# Side-chain swaps in an antibody against KaiB

The target is KaiB, a protein of the cyanobacterial circadian clock. The site combines an exposed beta strand, the face of a neighboring helix and the loops around them. The binder is an antibody Fv, numbered sequentially along each chain rather than by an antibody convention.

Target: MAGDDDTITILRLYVAGQTRRSVMALANLKAVCEQHLGSHYRIEVIDLLEHPQLAAGDQIVAVPTLVRRLPPPIKQLIGNLANTERLLVGLDLRPGTM

Starting design: VH: QVQLQESGPGLVKPSETLSLTCTVSGGSVNLPFISWGWIRQPPGKGLEWIGSIDDSGSTYYNPSLKSRVTISVDTSKNQFSLKMNSMTAADTAVYYCARTKFGFVAYSRDGGDYNWGYWGQGTLVTVSS VL: QSALTQPPSVSGAPGQRVAISCTGSSANIGAGYYVHWYQQLPRTAPKLLIYGNDFRPSGVPDRFSGSQSGTSASLVITGLQPEDEADYFCQSWDSSLSALVFGTGTKVTVL

All structures and effects described here come from modelling, and none has been checked at the bench.

At the start, heavy CDR3 pairs backbone to backbone with the target's I43, V45 and D47. Heavy CDR1 lies near the target's Q18, S22, V23 and L26, while the light chain meets R12, R42, E44, H51 and L54. Below, binder residues are marked heavy or light, and unmarked residues belong to the target. Each round modifies the running best and is compared with it.

## Round 1: light Y51->F

Light Y51, a framework residue, rests against H51 of the target and hydrogen bonds to it. Removing its hydroxyl is predicted to diminish binding. Phenylalanine keeps the ring contact but cannot make the hydrogen bond, which is the likeliest cost. Heavy A106 also loses contact with E44.

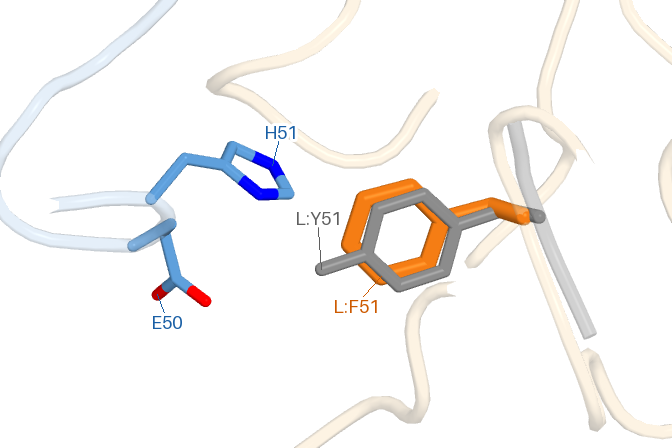
Light Y51->F beside the target's E50 and H51, with the old side chain in gray, the new one in orange and target residues in blue. Each close-up shows one of several predicted models, with close polar atoms joined by dashes; the text goes by what most predictions agree on, which may be fewer bonds.

## Round 2: light G32->T

Light G32, in CDR1, hydrogen bonds to R42 through its backbone. Threonine here leaves predicted binding about the same. It retains that bond and adds a side-chain bond to R42, and heavy R109 gains one to the G38 backbone. Such bonds may do little more than replace bonds to water. The starting design remains the running best.

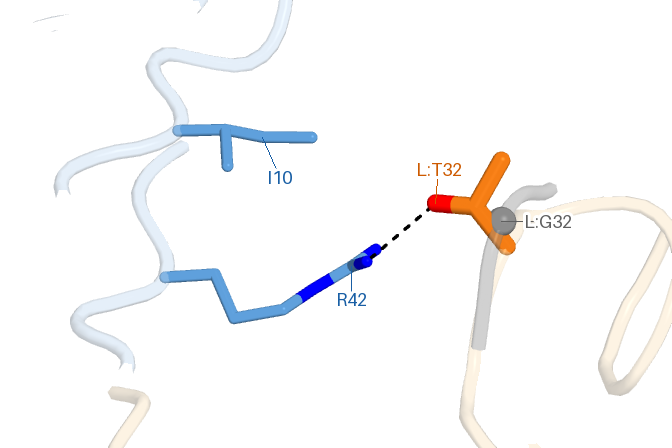
Light G32->T with the target's I10 and R42.

## Round 3: heavy F104->D

Heavy F104, in CDR3, pairs with the V45 backbone and lays its ring against I46 and H51. Aspartate is computed to be unfavorable. The backbone pairing survives and a hydrogen bond to H51 appears, but the ring packing goes, and heavy F33 loses contact with Q18 and V45. Uncovering I46 while placing a negative charge near E50 probably outweighs the new bond.

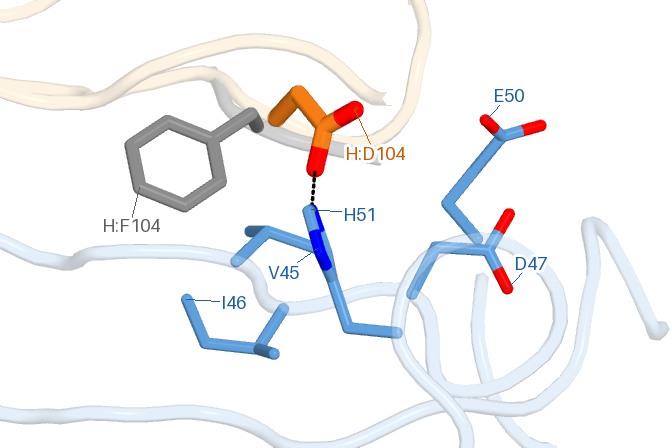
Heavy F104->D with the target's V45, I46, D47, E50 and H51.

## Round 4: heavy Y107->Q/R109->W

Further along CDR3, heavy Y107 covers L26, K30 and V45 and pairs with the I43 backbone. Heavy R109 forms a salt bridge with E34, bonds to its backbone and touches G38 and S39. The double swap is predicted to diminish binding.

The pose shifts, with the glutamine only grazing Y41 and R42 and the tryptophan settling against Y41. Heavy F33 and F102 shed contacts too. An aromatic anchor and a charge pair disappear together, so neither swap can be singled out.

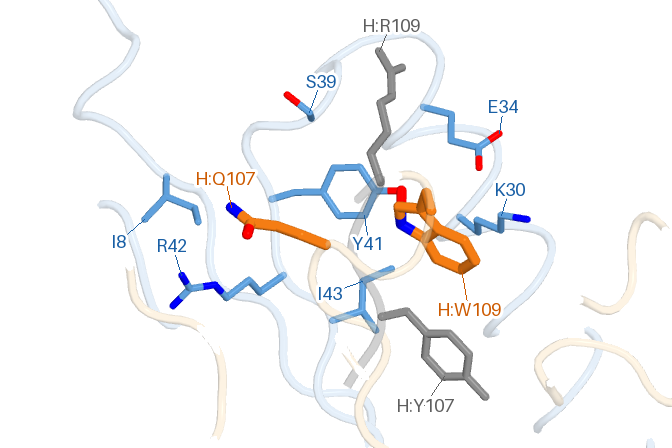
Heavy Y107->Q/R109->W amid target residues including K30, E34, Y41, R42 and I43.

## Round 5: heavy V105->I

Heavy V105 pairs with V45 through its backbone. The computed effect of isoleucine is neutral, and the swap is not kept. The pairing persists and the extra carbon finds no new partner. Both residues are beta-branched and suit a strand, which may be what counts here.

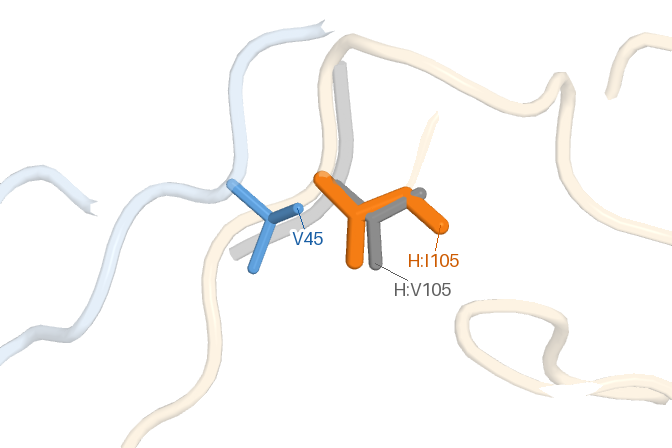
Heavy V105->I next to the target's V45.

## Round 6: heavy I34->Y

Heavy I34, in CDR1, scarcely reaches Q18. With tyrosine, predicted binding hardly moves. The larger side chain both packs against Q18 and hydrogen bonds to it, but these additions bring no clear gain, and isoleucine stays.

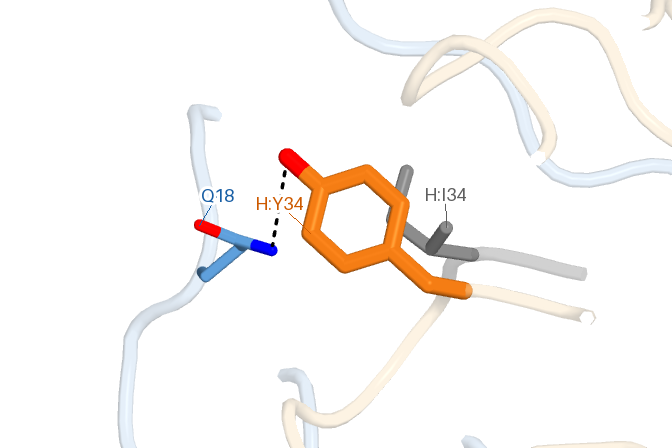
Heavy I34->Y near the target's Q18.

## Round 7: heavy L31->R

Heavy L31 likewise has only a glancing contact with Q18. Arginine is computed to make little difference. It gains packing and a hydrogen bond with Q18, while heavy F104 loses its backbone pairing with V45. The changes may offset each other, or Q18 may have little more to offer. The running best is unchanged.

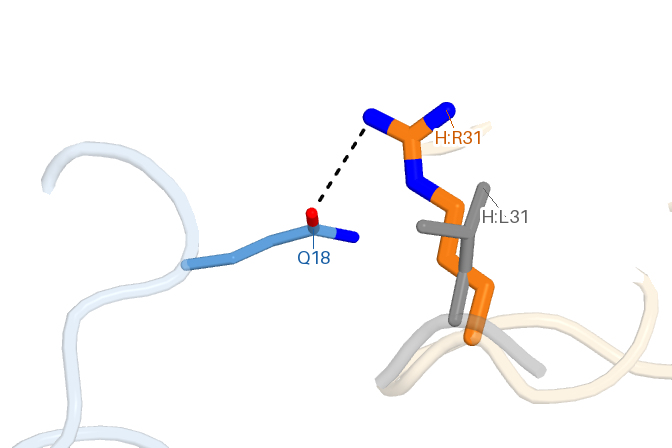
Heavy L31->R near the target's Q18.

## Round 8: heavy F102->L/G103->N

Heavy F102 lies against G17, Q18 and D47, and heavy G103 pairs with the D47 backbone. Together, these swaps are computed to be unfavorable. Leucine touches only D47. Asparagine bonds to the D47 backbone and presses against D47, E50 and H51, while heavy K101 loses its salt bridge with E50. Crowding around E50 is plausible, although this round cannot separate the swaps.

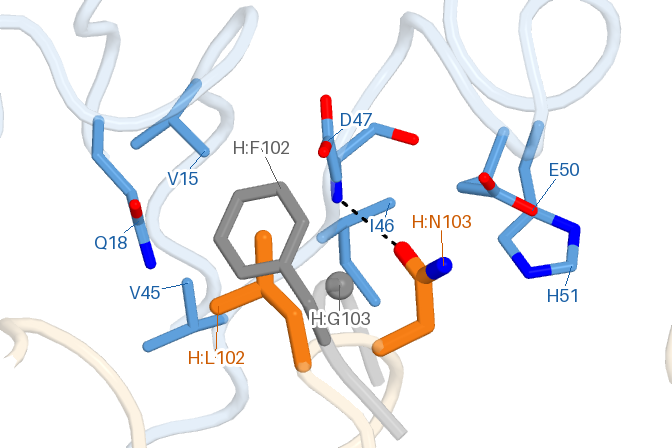
Heavy F102->L/G103->N amid target residues including Q18, D47, E50 and H51.

## Round 9: heavy F33->K

The ring of heavy F33, in CDR1, sits among Q18, S22, V23, L26 and V45. Lysine is predicted to diminish binding sharply. The model cannot place this variant reliably, so its contacts are unknown. A flexible, charged side chain is presumably a poor fit for this largely nonpolar patch.

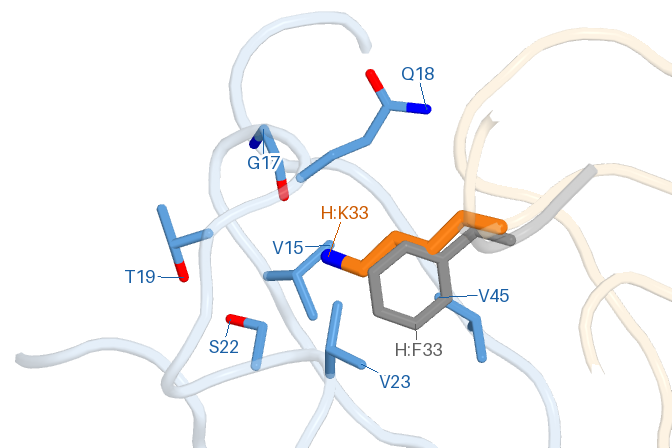
Heavy F33->K, laid onto the earlier design's pose, with target residues including Q18, S22, V23 and V45.

## Round 10: heavy G103->K

This time heavy G103, the backbone partner of D47, changes alone. The computed effect is unfavorable. Lysine lies against D47 and E50 without forming a salt bridge, and the backbone bond is lost. Heavy F102 also leaves G17, and heavy A106 leaves E44. Positive charge looks attractive beside these acids, but the position seems too tight for a long side chain.

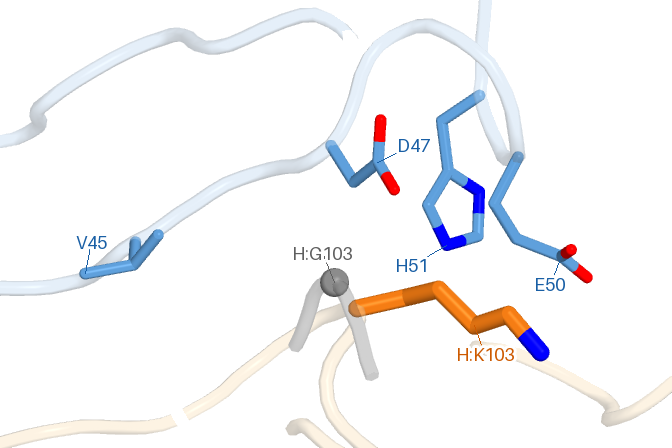
Heavy G103->K with the target's V45, D47, E50 and H51.

## Round 11: heavy F102->L/G103->S

The starting point is again heavy F102 against G17, Q18 and D47, with heavy G103 bonded to the D47 backbone. This combination is predicted to boost binding and becomes the running best.

Leucine touches D47, and serine hydrogen bonds to the D47 backbone while heavy K101 keeps its salt bridge. The only difference from round 8 is serine in place of asparagine, which suggests that heavy position 103 has room for a small polar group and little more. Leucine is never tested alone, so its contribution is unknown.

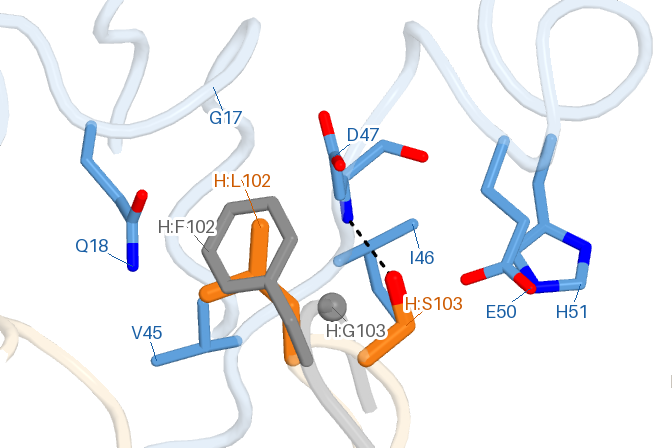
Heavy F102->L/G103->S amid target residues including G17, Q18, D47 and E50.

## Round 12: light G32->F

In the new running best, light G32 only brushes R42. Phenylalanine is computed to be about neutral and is not adopted. It too makes little contact with R42, though heavy L102 picks up Q18. Together with round 2, this suggests a tolerant position at the rim.

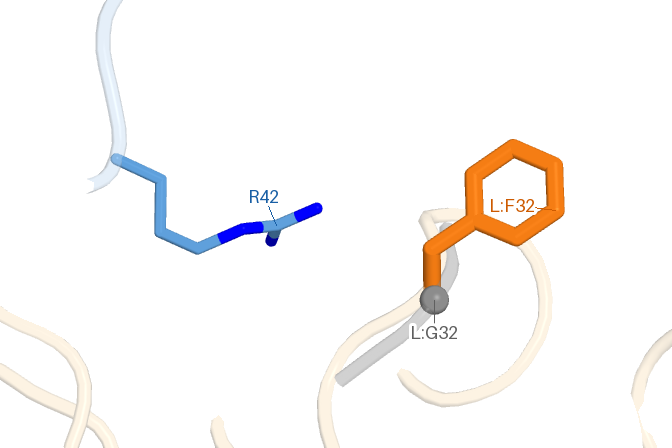
Light G32->F near the target's R42.

## Round 13: heavy F104->Y

Heavy F104 now contacts I46, H51 and L54, besides pairing with the V45 backbone. Adding a hydroxyl is predicted to diminish binding greatly. Tyrosine keeps only the I46 contact and loses the backbone pairing, while heavy S103 leaves the D47 backbone for E50 and H51. The ring's pocket probably cannot accommodate a polar tip, so the loop rearranges. As with aspartate, added polarity seems unwelcome here.

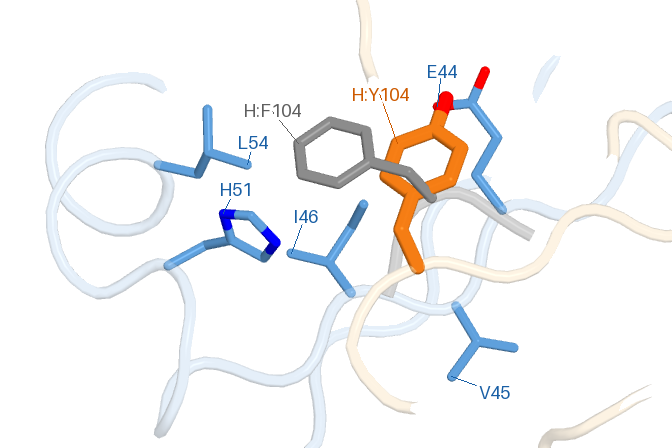
Heavy F104->Y with the target's E44, V45, I46, H51 and L54.

## Round 14: heavy F33->V

At this stage heavy F33 touches V15, Q18, S22, V23 and L26. Valine is computed to be unfavorable. The pose moves, putting valine against L26 and A27, and heavy P32 loses its hold on Q18. Being nonpolar is apparently not enough, and the patch seems to need the ring's bulk as well.

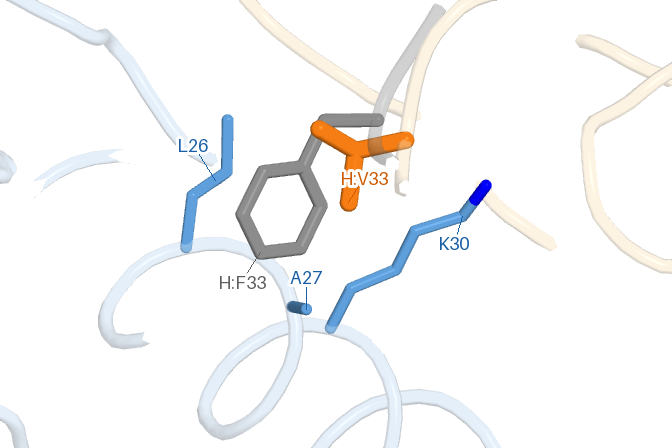
Heavy F33->V with the target's L26, A27 and K30, showing the old binder laid onto the new pose.

## Round 15: light Y33->D

Light Y33, in CDR1, leans against R42. Aspartate is predicted to boost binding, and this design takes over as the running best. A salt bridge with R42 replaces the packing. Heavy D113 also reaches R42 and heavy R109 settles against E34 and Y41, although light Y34 loses its hydrogen bond to R12. The arginine is likely better served by an opposite charge than by a ring.

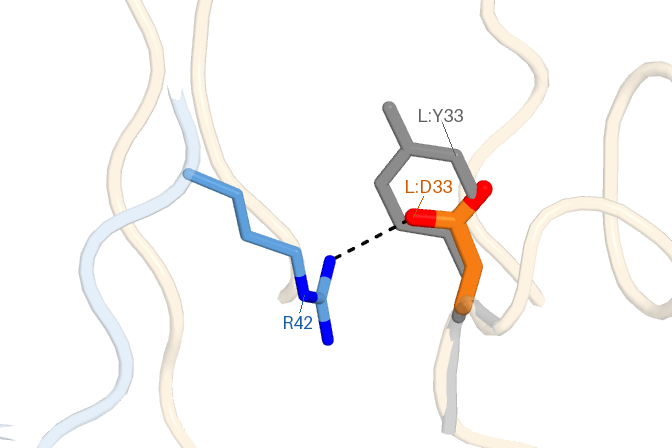
Light Y33->D beside the target's R42.

## Round 16: heavy S108->T

Heavy S108, in CDR3, makes only faint contact with Y41. Threonine is computed to be favorable and joins the running best. It packs against R42, probably helped by its extra methyl group. Beta branching may also steady the loop's extended shape.

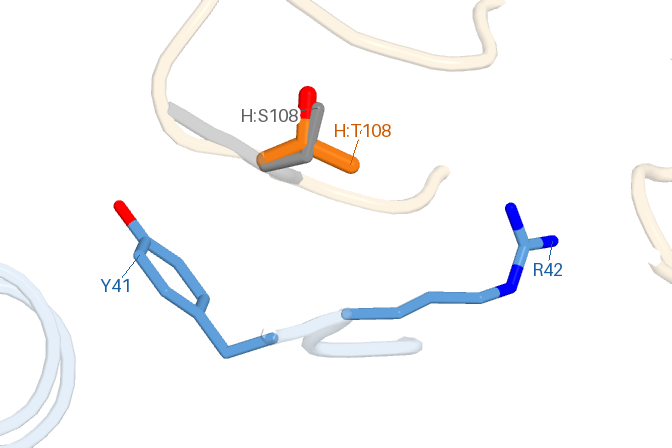
Heavy S108->T with the target's Y41 and R42.

## Round 17: light F55->Y

Light F55, in CDR2, rests on H51 and L54. Predicted binding is essentially unchanged with tyrosine, so phenylalanine stays. The new ring keeps H51 but loses L54. Its hydroxyl may be tolerated because this position lies near the edge of the site.

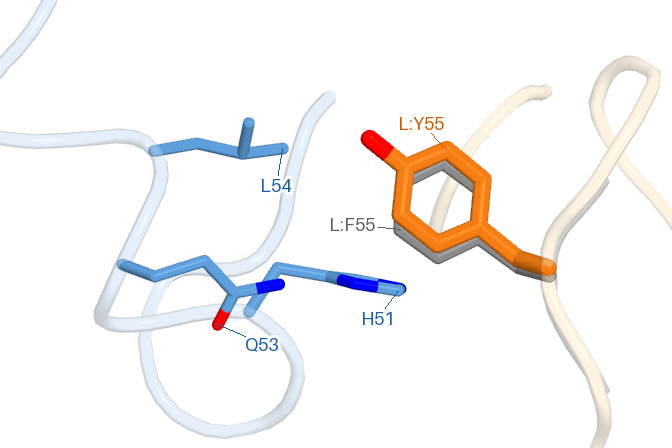
Light F55->Y with the target's H51, Q53 and L54.

## Round 18: heavy Y107->F/light D33->Y

Heavy Y107 covers L26, K30 and V45 and pairs with the I43 backbone, while light D33 forms a salt bridge with R42. Changing both is predicted to diminish binding, so neither swap is kept.

Phenylalanine preserves the contacts of heavy Y107. The restored light tyrosine packs against R42, but the salt bridges from light D33 and heavy D113 are gone, as is a backbone bond from heavy R109 to Y41. Round 15 makes the light swap the likelier cause, though heavy Y107->F is never tested alone.

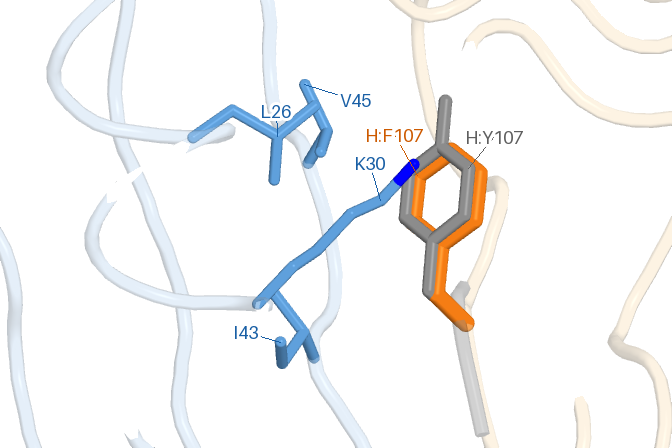
The heavy Y107->F swap with the target's L26, K30, I43 and V45.

## The resulting design

The best design overall comes from round 16 and carries heavy F102->L/G103->S/S108->T and light Y33->D. It is predicted to bind far better than the start, and its interface is modelled with confidence.

Final design: VH: QVQLQESGPGLVKPSETLSLTCTVSGGSVNLPFISWGWIRQPPGKGLEWIGSIDDSGSTYYNPSLKSRVTISVDTSKNQFSLKMNSMTAADTAVYYCARTKLSFVAYTRDGGDYNWGYWGQGTLVTVSS VL: QSALTQPPSVSGAPGQRVAISCTGSSANIGAGDYVHWYQQLPRTAPKLLIYGNDFRPSGVPDRFSGSQSGTSASLVITGLQPEDEADYFCQSWDSSLSALVFGTGTKVTVL

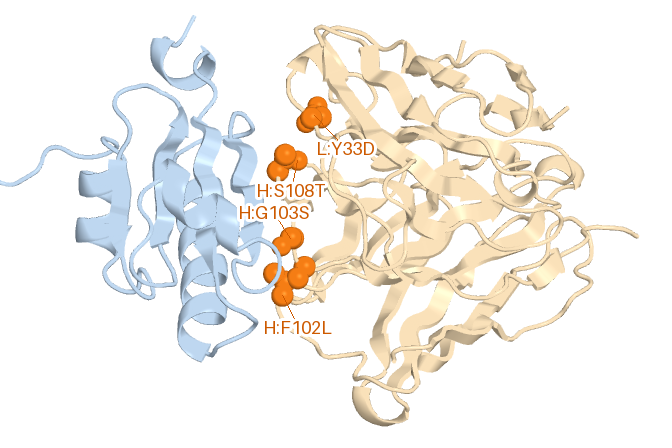
The whole final complex, with the target in pale blue, the binder in pale orange and the side chains that differ from the start as orange spheres.

## What KaiB wants from a binder

The predictions favor a heavy CDR3 that pairs with the target's backbone along I43, V45 and D47, flanked by well-fitted rings. Heavy F33 fills the patch around V23 and L26, and heavy F104 covers I46, H51 and L54. Phenylalanine is the best residue tried at both. Heavy Y107 supplies another ring over L26, K30 and V45, though the evidence for it comes only from paired swaps.

Around that core, the models favor serine at heavy 103 alongside leucine at heavy 102, and a tyrosine at light 51 that can hydrogen bond to H51. R42 is best met by aspartate at light 33 and threonine at heavy 108. The modelled interface also pairs heavy K101 with E50, heavy R109 with E34, and heavy D54 and D55 with K30.

The predictions argue against charge or a small side chain at heavy 33, polar groups at heavy 104, and anything larger than serine at heavy 103. Extra contacts with Q18 and swaps at light 32 bring little computed benefit.